# Designing a minibinder against a cofactor biosynthesis domain

The site in this study posed a problem of mixed chemistry. Methionines and aromatic rings offered surfaces to bury, but they lay among charged side chains and exposed backbone groups. A binder had to cover the greasy patches while replacing the hydrogen bonds that their polar neighbours would otherwise make with water.

The target was a dinitrogenase iron-molybdenum cofactor biosynthesis domain-containing protein from Eubacteriales, and the binder was a helical protein of 89 residues. All structures and binding effects here were computed, and would need confirming by experiment.

Target sequence: MLIAVTAEAPALEGAVSETYENCRYLLIVETDNASFSAYENEGVDSLTECIIEADCEAVITGSFHPDSFNKIADAMITRYNGQGCTVAEALEKMDRNTLDYIRFATPGETCGSGTGECNCGEDHD

Starting binder: NRSLHIKFLSLLRIVRKMFKRRGGKGSEELMERFLNEFLKEFSTEKKIEILEEMKRNLENMMSSPEEIKFGSIMIEVIERMIEELKRKQ

Co-folded model of the target and the binder:
């Protein structure tokens, strides 16, 4: 099973990145033999394409920008929150079903991008 | 040696891909068939336990509209299977 992990070092001891888009490395881990490949982040489009083209079953990362979140979700790739873990620790937690899911993108410039009906609580009054 | 959760993720990805290709049609029978094969080696009580955990995972995984559509159907199948298993206890 292939699992993508965005990280700050090209090793299993590296920290899971705080954000998806600004990670330093992408690790693609084969969980059956614990082997991995490491790639430098060359931009969010190539990062996301690499994960989808590799047919990863899940991605372990941190905060997502809405565009990246939507692309990964549309590819039906499960999203796990690994913030505060090393790559190895996050993978172990995922294996035990104790790693939290990423359910929402971090709001950003696209929060108000719809038809303008973004209701952010008491802003209007 | 894959954990039960890892096997669930693998099943889920296969079923998600088929659901996406079919536009959701005929997916309930497919989901039930895959779940029955996945559970075939377990006792009735263990099957119910696993299905309830799967339901909880699906509820926490669903974020996009397409994922919610898929997950709601799969949860409905799971609930029917649990009800059937409980009647046979």
């Amino acid at each position: 099973m292939l699992i993508a992990v965005t990280a700050e070092a090209p090793a299993l001891e590296g920290a899971v990145s705080e954000t998806y888009e600004n990670c330093r490395y992408l690790l693609i881990v084969e969980t059956d033999n614990a082997s991995f490949s490491a790639y430098e982040n060359e931009g969010v489009d190539s990062l996301t394409e690499c994960i989808i083209e590799a047919d990863c079953e899940a991605v372990i990362t941190g905060s997502f920008h809405p565009d990246s979140f939507n692309k990964i979700a549309d590819a039906m790739i499960t999203r796990y929150n690994g913030q505060g873990c090393t790559v190895a620790e996050a993978l172990e937690k995922m294996d035990r079903n104790t790693l939290d899911y990423i359910r929402f993108a971090t709001p950003g410039e696209t929060c108000g991008s719809g038809t303008g009906e973004c209701n952010c609580g008491e802003d209007h009054d | 040696n894959r954990s039960l959760h890892i096997k669930f993720l693998s099943l889920l990805r296969i079923v998600r891909k088929m659901f996406k290709r079919r536009g959701g049609k005929g997916s309930e029978e497919l989901m039930e068939r895959f779940l029955n094969e996945f559970l075939k080696e377990f006792s009735t009580e263990k099957k119910i336990e696993i299905l309830e955990e799967m339901k909880r995972n699906l509820e926490n995984m669903m974020s996009s509209p397409e994922e919610i559509k898929f997950g709601s159907i799969m949860i409905e199948v799971i609930e029917r299977m649990i009800e059937e298993l409980k009647r046979k206890q």

Each mutant was made from the best design so far and compared with it.

## 1. Binder Ser3 and His5

When serine 3 was changed to threonine and histidine 5 to tyrosine, the binder was predicted to bind far worse. Ser3, in the opening loop, had hydrogen-bonded to the side chain and backbone of target Asp95, which threonine only grazed. In helix 1, tyrosine kept histidine's hydrogen bond to target Tyr80 and added one to Tyr101. Either change could have caused the decline.

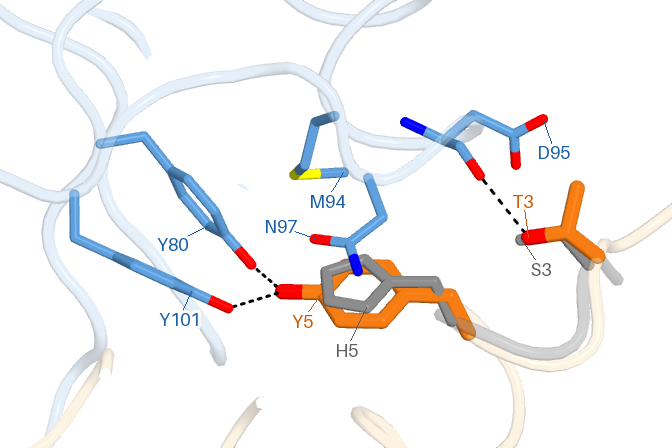
Serine 3 to threonine and histidine 5 to tyrosine near target Tyr80, Asp95 and Tyr101, with old side chains gray, new ones orange and target residues blue. The close-ups each come from a single predicted structure, whose polar contacts are dashed; the text follows the consensus of the predictions, so the two can differ.

## 2. Binder Lys17 and Ser64

For lysine 17 to isoleucine with serine 64 to lysine, predicted binding was about steady. Position 17, in helix 1, traded a salt bridge with target Asp55 for packing against Met76. In the loop before helix 4, Lys64 reached target Phe69 and Asn70 and formed a salt bridge with Asp74. Gains and losses may have cancelled, and the starting design stayed.

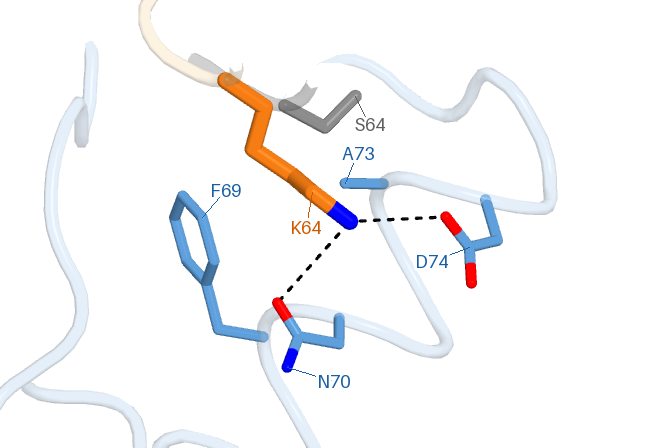
Serine 64 to lysine beside target Phe69, Asn70, Ala73 and Asp74.

## 3. Binder His5

Histidine 5 to methionine produced weaker predicted binding. Methionine still lay against target Asn97, but the hydrogen bond to Tyr80 disappeared. A largely nonpolar chain was probably a poor substitute for a ring that can both donate and accept hydrogen bonds.

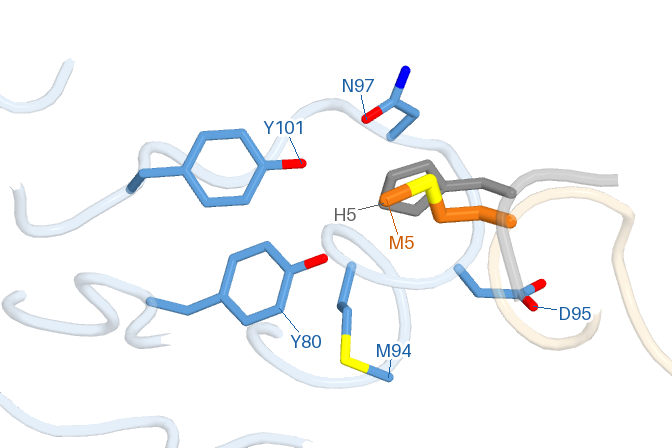
Histidine 5 to methionine beside target Tyr80 and Asn97.

## 4. Binder His5

When histidine 5 became phenylalanine, the binder was expected to bind far worse. Phenylalanine also kept the contact with target Asn97 and lost the bond to Tyr80. A flat ring alone was apparently not enough, which suggested that histidine's polar nitrogens or smaller size mattered.

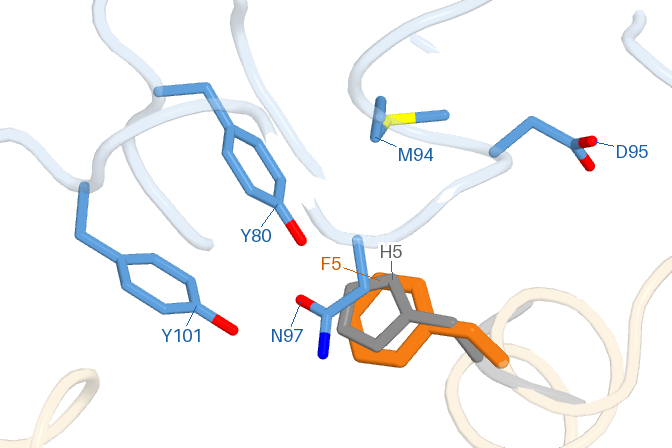
Histidine 5 to phenylalanine beside target Tyr80 and Asn97.

## 5. Binder Ile6

For isoleucine 6 to tryptophan, predicted binding was higher. Isoleucine, in helix 1, had rested against target Met1 and Asp95. The broad indole ring kept both contacts and reached Thr31, probably covering this patch more fully.

Other contacts shifted too: binder Arg16 gained a salt bridge with target Glu57, while binder His5 lost its bond to Tyr80 and now bonded to Asn97. This mutant became the best design so far.

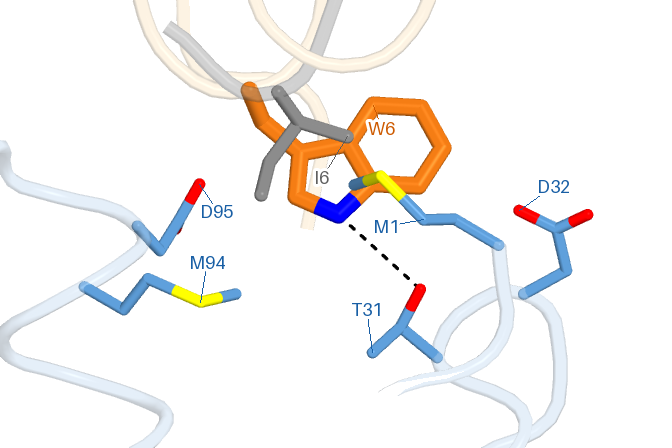
Isoleucine 6 to tryptophan among target Met1, Thr31, Met94 and Asp95.

## 6. Binder Arg13 and Lys17

Arginine 13 to tyrosine with lysine 17 to arginine left predicted binding essentially unaltered. Both positions faced acidic target residues from helix 1. Tyr13 gave up a salt bridge with Glu57 but still packed against it and hydrogen-bonded to Asp55, while Arg17 preserved the salt bridge with Asp55. The pair was tolerated but not kept.

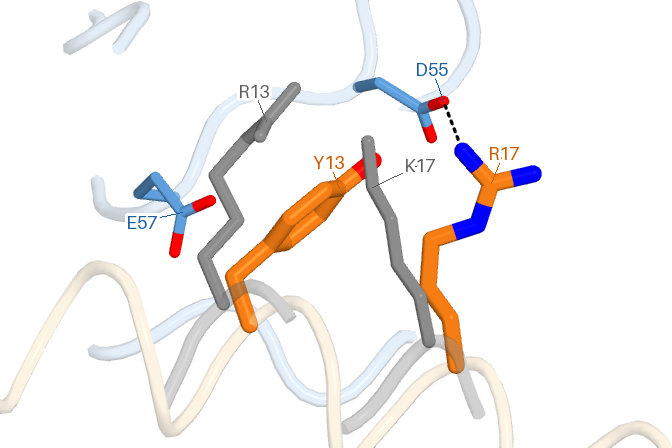
Arginine 13 to tyrosine and lysine 17 to arginine facing target Asp55 and Glu57.

## 7. Binder Pro65 and Glu67

When proline 65 was changed to methionine and glutamate 67 to proline, the binder was predicted to bind far worse, and it could not be placed reliably on the target. In helix 4, Pro65 had only brushed target Asp74, whereas Glu67 had packed against Ala73 and Met76 and formed a salt bridge with Arg79. Proline offers neither a charge nor a backbone NH, so it may have removed an anchor and disturbed the helix, though the two changes were not separated.

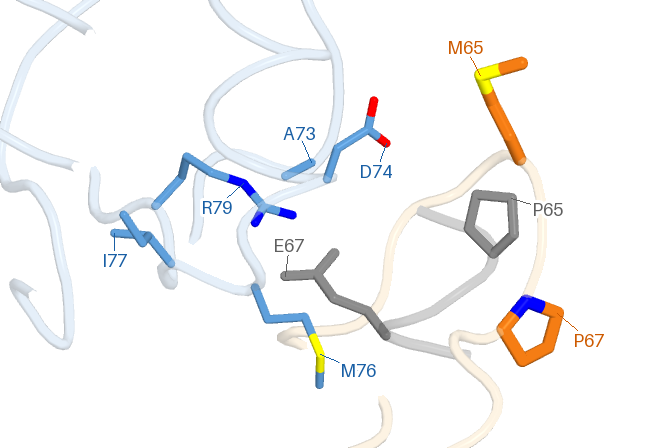
Proline 65 to methionine and glutamate 67 to proline, overlaid on the earlier pose near target Asp74, Met76 and Arg79.

## 8. Binder Glu67 and Phe70

For glutamate 67 to aspartate with phenylalanine 70 to methionine, computed binding was far lower. The shorter acid still touched target Met76 but lost Ala73 and the salt bridge with Arg79. Phe70 had also leaned on target Met76, and its replacement made no consistent contact. Both changes thus loosened helix 4's modelled hold.

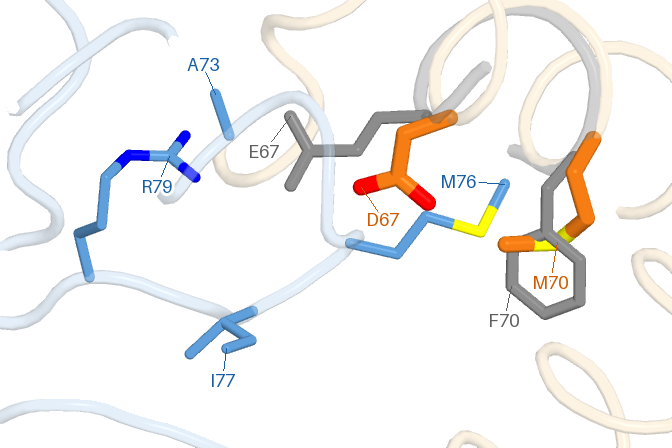
Glutamate 67 to aspartate and phenylalanine 70 to methionine near target Ala73, Met76 and Arg79.

## 9. Binder Arg13

Arginine 13 to lysine produced essentially unaltered predicted binding. Lysine stayed against target Glu57, with a backbone hydrogen bond in place of the salt bridge. That salt bridge therefore seemed dispensable, as mutant 6 had suggested. Arginine was retained.

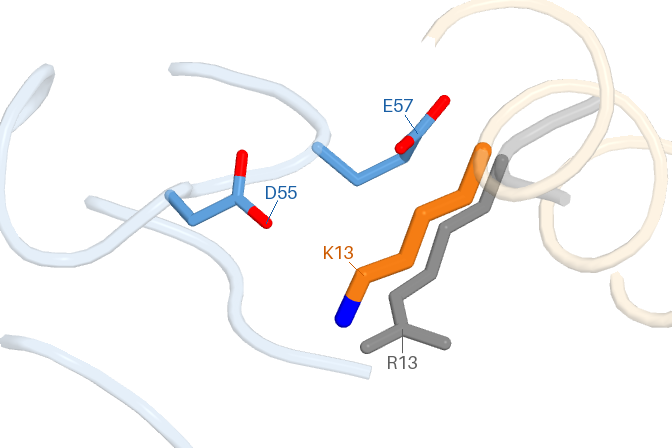
Arginine 13 to lysine beside target Asp55 and Glu57.

## 10. Binder His5 and Glu66

When histidine 5 became serine and glutamate 66 became phenylalanine, the binder was expected to bind far worse. Serine only skimmed target Met94 through Asn97, losing histidine's hydrogen bond and packing with Asn97. In helix 4, Phe66 touched target Met76 as glutamate had. Serine was plausibly too short, but the second change may have shared the blame.

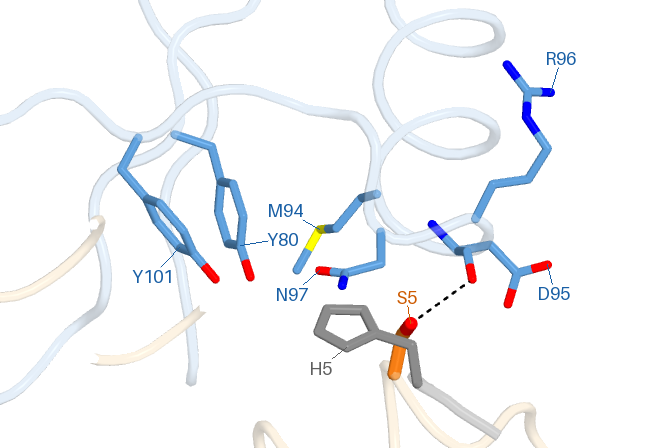
Histidine 5 to serine near target Met94, Asp95, Arg96 and Asn97.

## 11. Binder Glu67

For glutamate 67 to lysine, predicted binding was far lower, and no dependable bound arrangement emerged. The change put a positive charge where an acid had paired with target Arg79. Attraction probably gave way to repulsion, although there were no trustworthy new contacts to inspect.

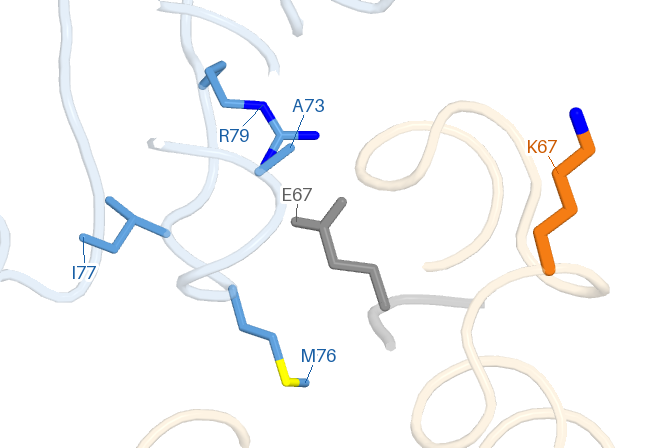
Glutamate 67 to lysine, overlaid on the earlier pose near target Ala73, Met76 and Arg79.

## 12. Binder Arg16

Arginine 16 to asparagine produced much weaker predicted binding. From helix 1, arginine had formed a salt bridge with target Glu57 and a hydrogen bond to Thr78. Asparagine merely rested on Met76, and nearby binder Lys20 lost its contacts with target Ala75 and Met76. A short, neutral amide apparently could not replace arginine's reach and charge.

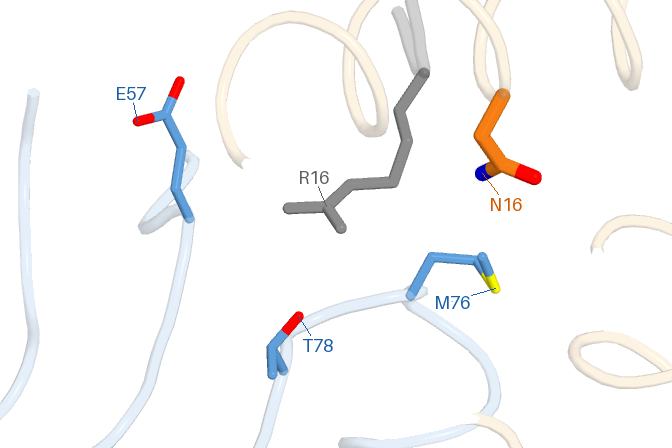
Arginine 16 to asparagine among target Glu57, Met76 and Thr78.

## 13. Binder Ser64

When serine 64 became leucine, the binder was predicted to bind worse. Serine had hydrogen-bonded to the backbone of target Ala73. Leucine packed against Ala73 and Asn70 but lost that bond. Since lysine had been tolerated here in mutant 2, albeit alongside another change, the trouble seemed to be nonpolar character more than size alone.

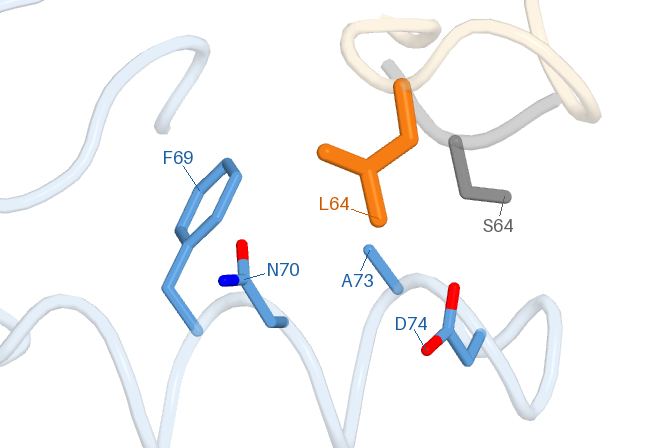
Serine 64 to leucine beside target Asn70 and Ala73.

## 14. Binder Ser63

For serine 63 to glutamine, computed binding was about steady. This loop serine had hydrogen-bonded to target Arg79 and the backbone of Arg103. Glutamine lost those bonds, kept the contact with Phe69 and packed against Arg103. The added packing may have compensated, but serine stayed.

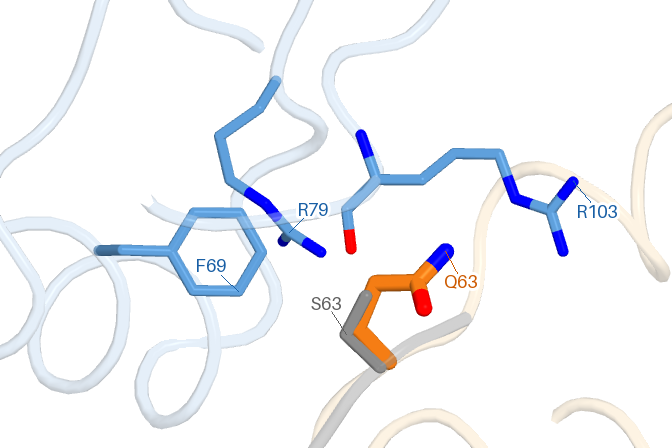
Serine 63 to glutamine among target Phe69, Arg79 and Arg103.

## 15. Binder Ser64

Serine 64 to phenylalanine produced weaker predicted binding. The ring spread across target Asn70, Ala73 and Asp74, again at the cost of the hydrogen bond to the Ala73 backbone. As with leucine, covering polar groups without bonding to them was probably a poor exchange.

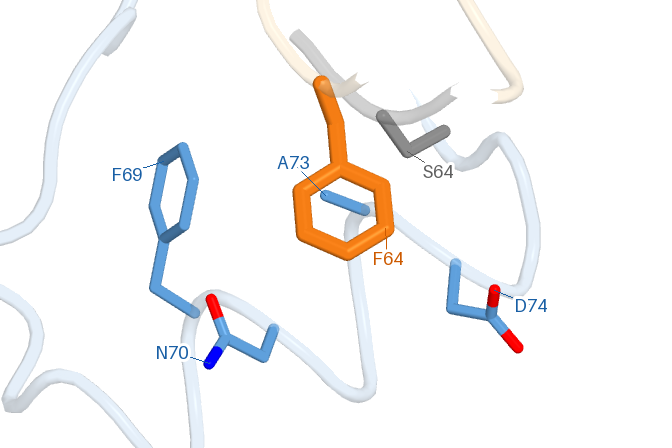
Serine 64 to phenylalanine beside target Asn70, Ala73 and Asp74.

## 16. Binder Lys20 and Glu67

When lysine 20 was changed to arginine and glutamate 67 to aspartate, the binder was expected to bind far worse. Position 20 stayed against target Met76 and moved its hydrogen bond from the backbone of Ala75 to that of Asp74. Asp67 had no lasting contact with the target. That loss looked the likelier cause, though this pair could not establish it.

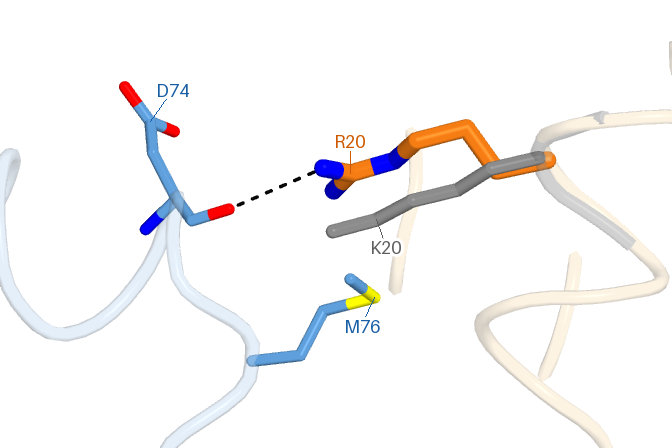
Lysine 20 to arginine near target Asp74 and Met76, with the old binder overlaid on the new pose.

## 17. Binder Glu67

For glutamate 67 to aspartate alone, predicted binding was far lower. This time aspartate kept the salt bridge with target Arg79, but it lost the packing against Ala73 and Met76. Charge was therefore not sufficient: glutamate's extra methylene probably let it pair and pack at once. This change could by itself have accounted for the declines in mutants 8 and 16.

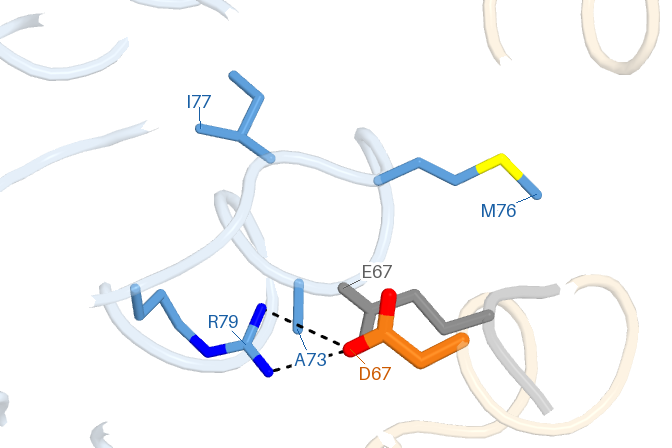
Glutamate 67 to aspartate among target Ala73, Met76 and Arg79.

## 18. Binder Ser10 and Glu53

Serine 10 to glutamate with glutamate 53 to alanine produced tighter predicted binding. In helix 1, Glu10 packed against target Met1, which serine had hardly reached, although it also approached the like charge of Asp32. In helix 3, Ala53 gave up a hydrogen bond to target Asn97. Elsewhere, binder Arg2 gained a salt bridge with target Asp95, and binder Arg13 settled against Met1.

Better coverage of Met1 may have helped, but the contacts did not clearly explain the gain, and neither change was tested alone. Both were carried into the new best design so far.

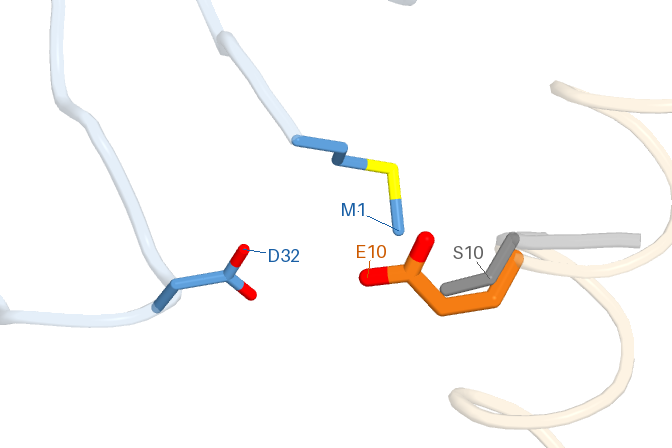
Serine 10 to glutamate beside target Met1 and Asp32.

## 19. Binder Arg16 and Glu83

When arginine 16 became glutamine and glutamate 83 became asparagine, the binder was predicted to bind far worse. Arginine had bonded to target Glu57, Thr78 and the Met76 backbone, while glutamine kept only packing against Met76. Position 83, in helix 4, made no regular target contact before or after. Together with mutant 12, this pointed to the loss of arginine as the likely cause.

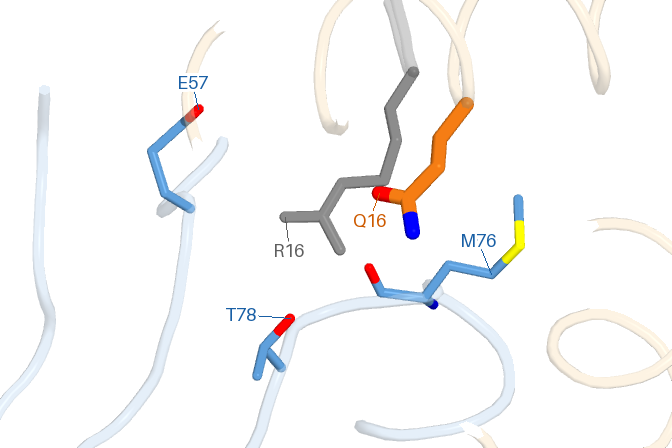
Arginine 16 to glutamine among target Glu57, Met76 and Thr78.

## What the target wanted from a binder

The best design overall was mutant 18, which carried isoleucine 6 to tryptophan, serine 10 to glutamate and glutamate 53 to alanine. It was predicted to bind far better than the starting design, with a confidently modelled interface.

Final binder: NRSLHWKFLELLRIVRKMFKRRGGKGSEELMERFLNEFLKEFSTEKKIEILEAMKRNLENMMSSPEEIKFGSIMIEVIERMIEELKRKQ

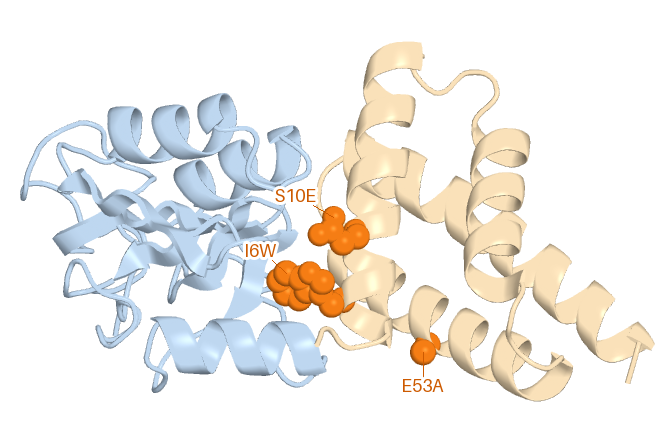
The final complex, with the target pale blue, the binder pale orange and side chains that differ from the start as orange spheres.

On helix 1, the predictions favored a broad aromatic side chain at binder position 6, where tryptophan covered target Met1, Thr31, Met94 and Asp95. Next to it they favored histidine's compact, polar ring at position 5, facing target Asn97. At position 16 they favored arginine, whose long, positive side chain linked target Glu57, Met76 and Thr78. Glu10 and Ala53 were supported only as a pair.

At the other end of the interface, the predictions favored glutamate at binder position 67, with both the charge to meet target Arg79 and the length to lie against Ala73 and Met76. Position 64 seemed best kept polar, with serine bonding to the target's Ala73 backbone. Binder positions 13, 17 and 63 were more forgiving, although none of the mutants altered there improved predicted binding.

The changes to avoid, by these predictions, were nonpolar replacements for binder His5, neutral amides in place of Arg16, bulky hydrophobic groups at position 64, and any shortening or charge reversal of Glu67.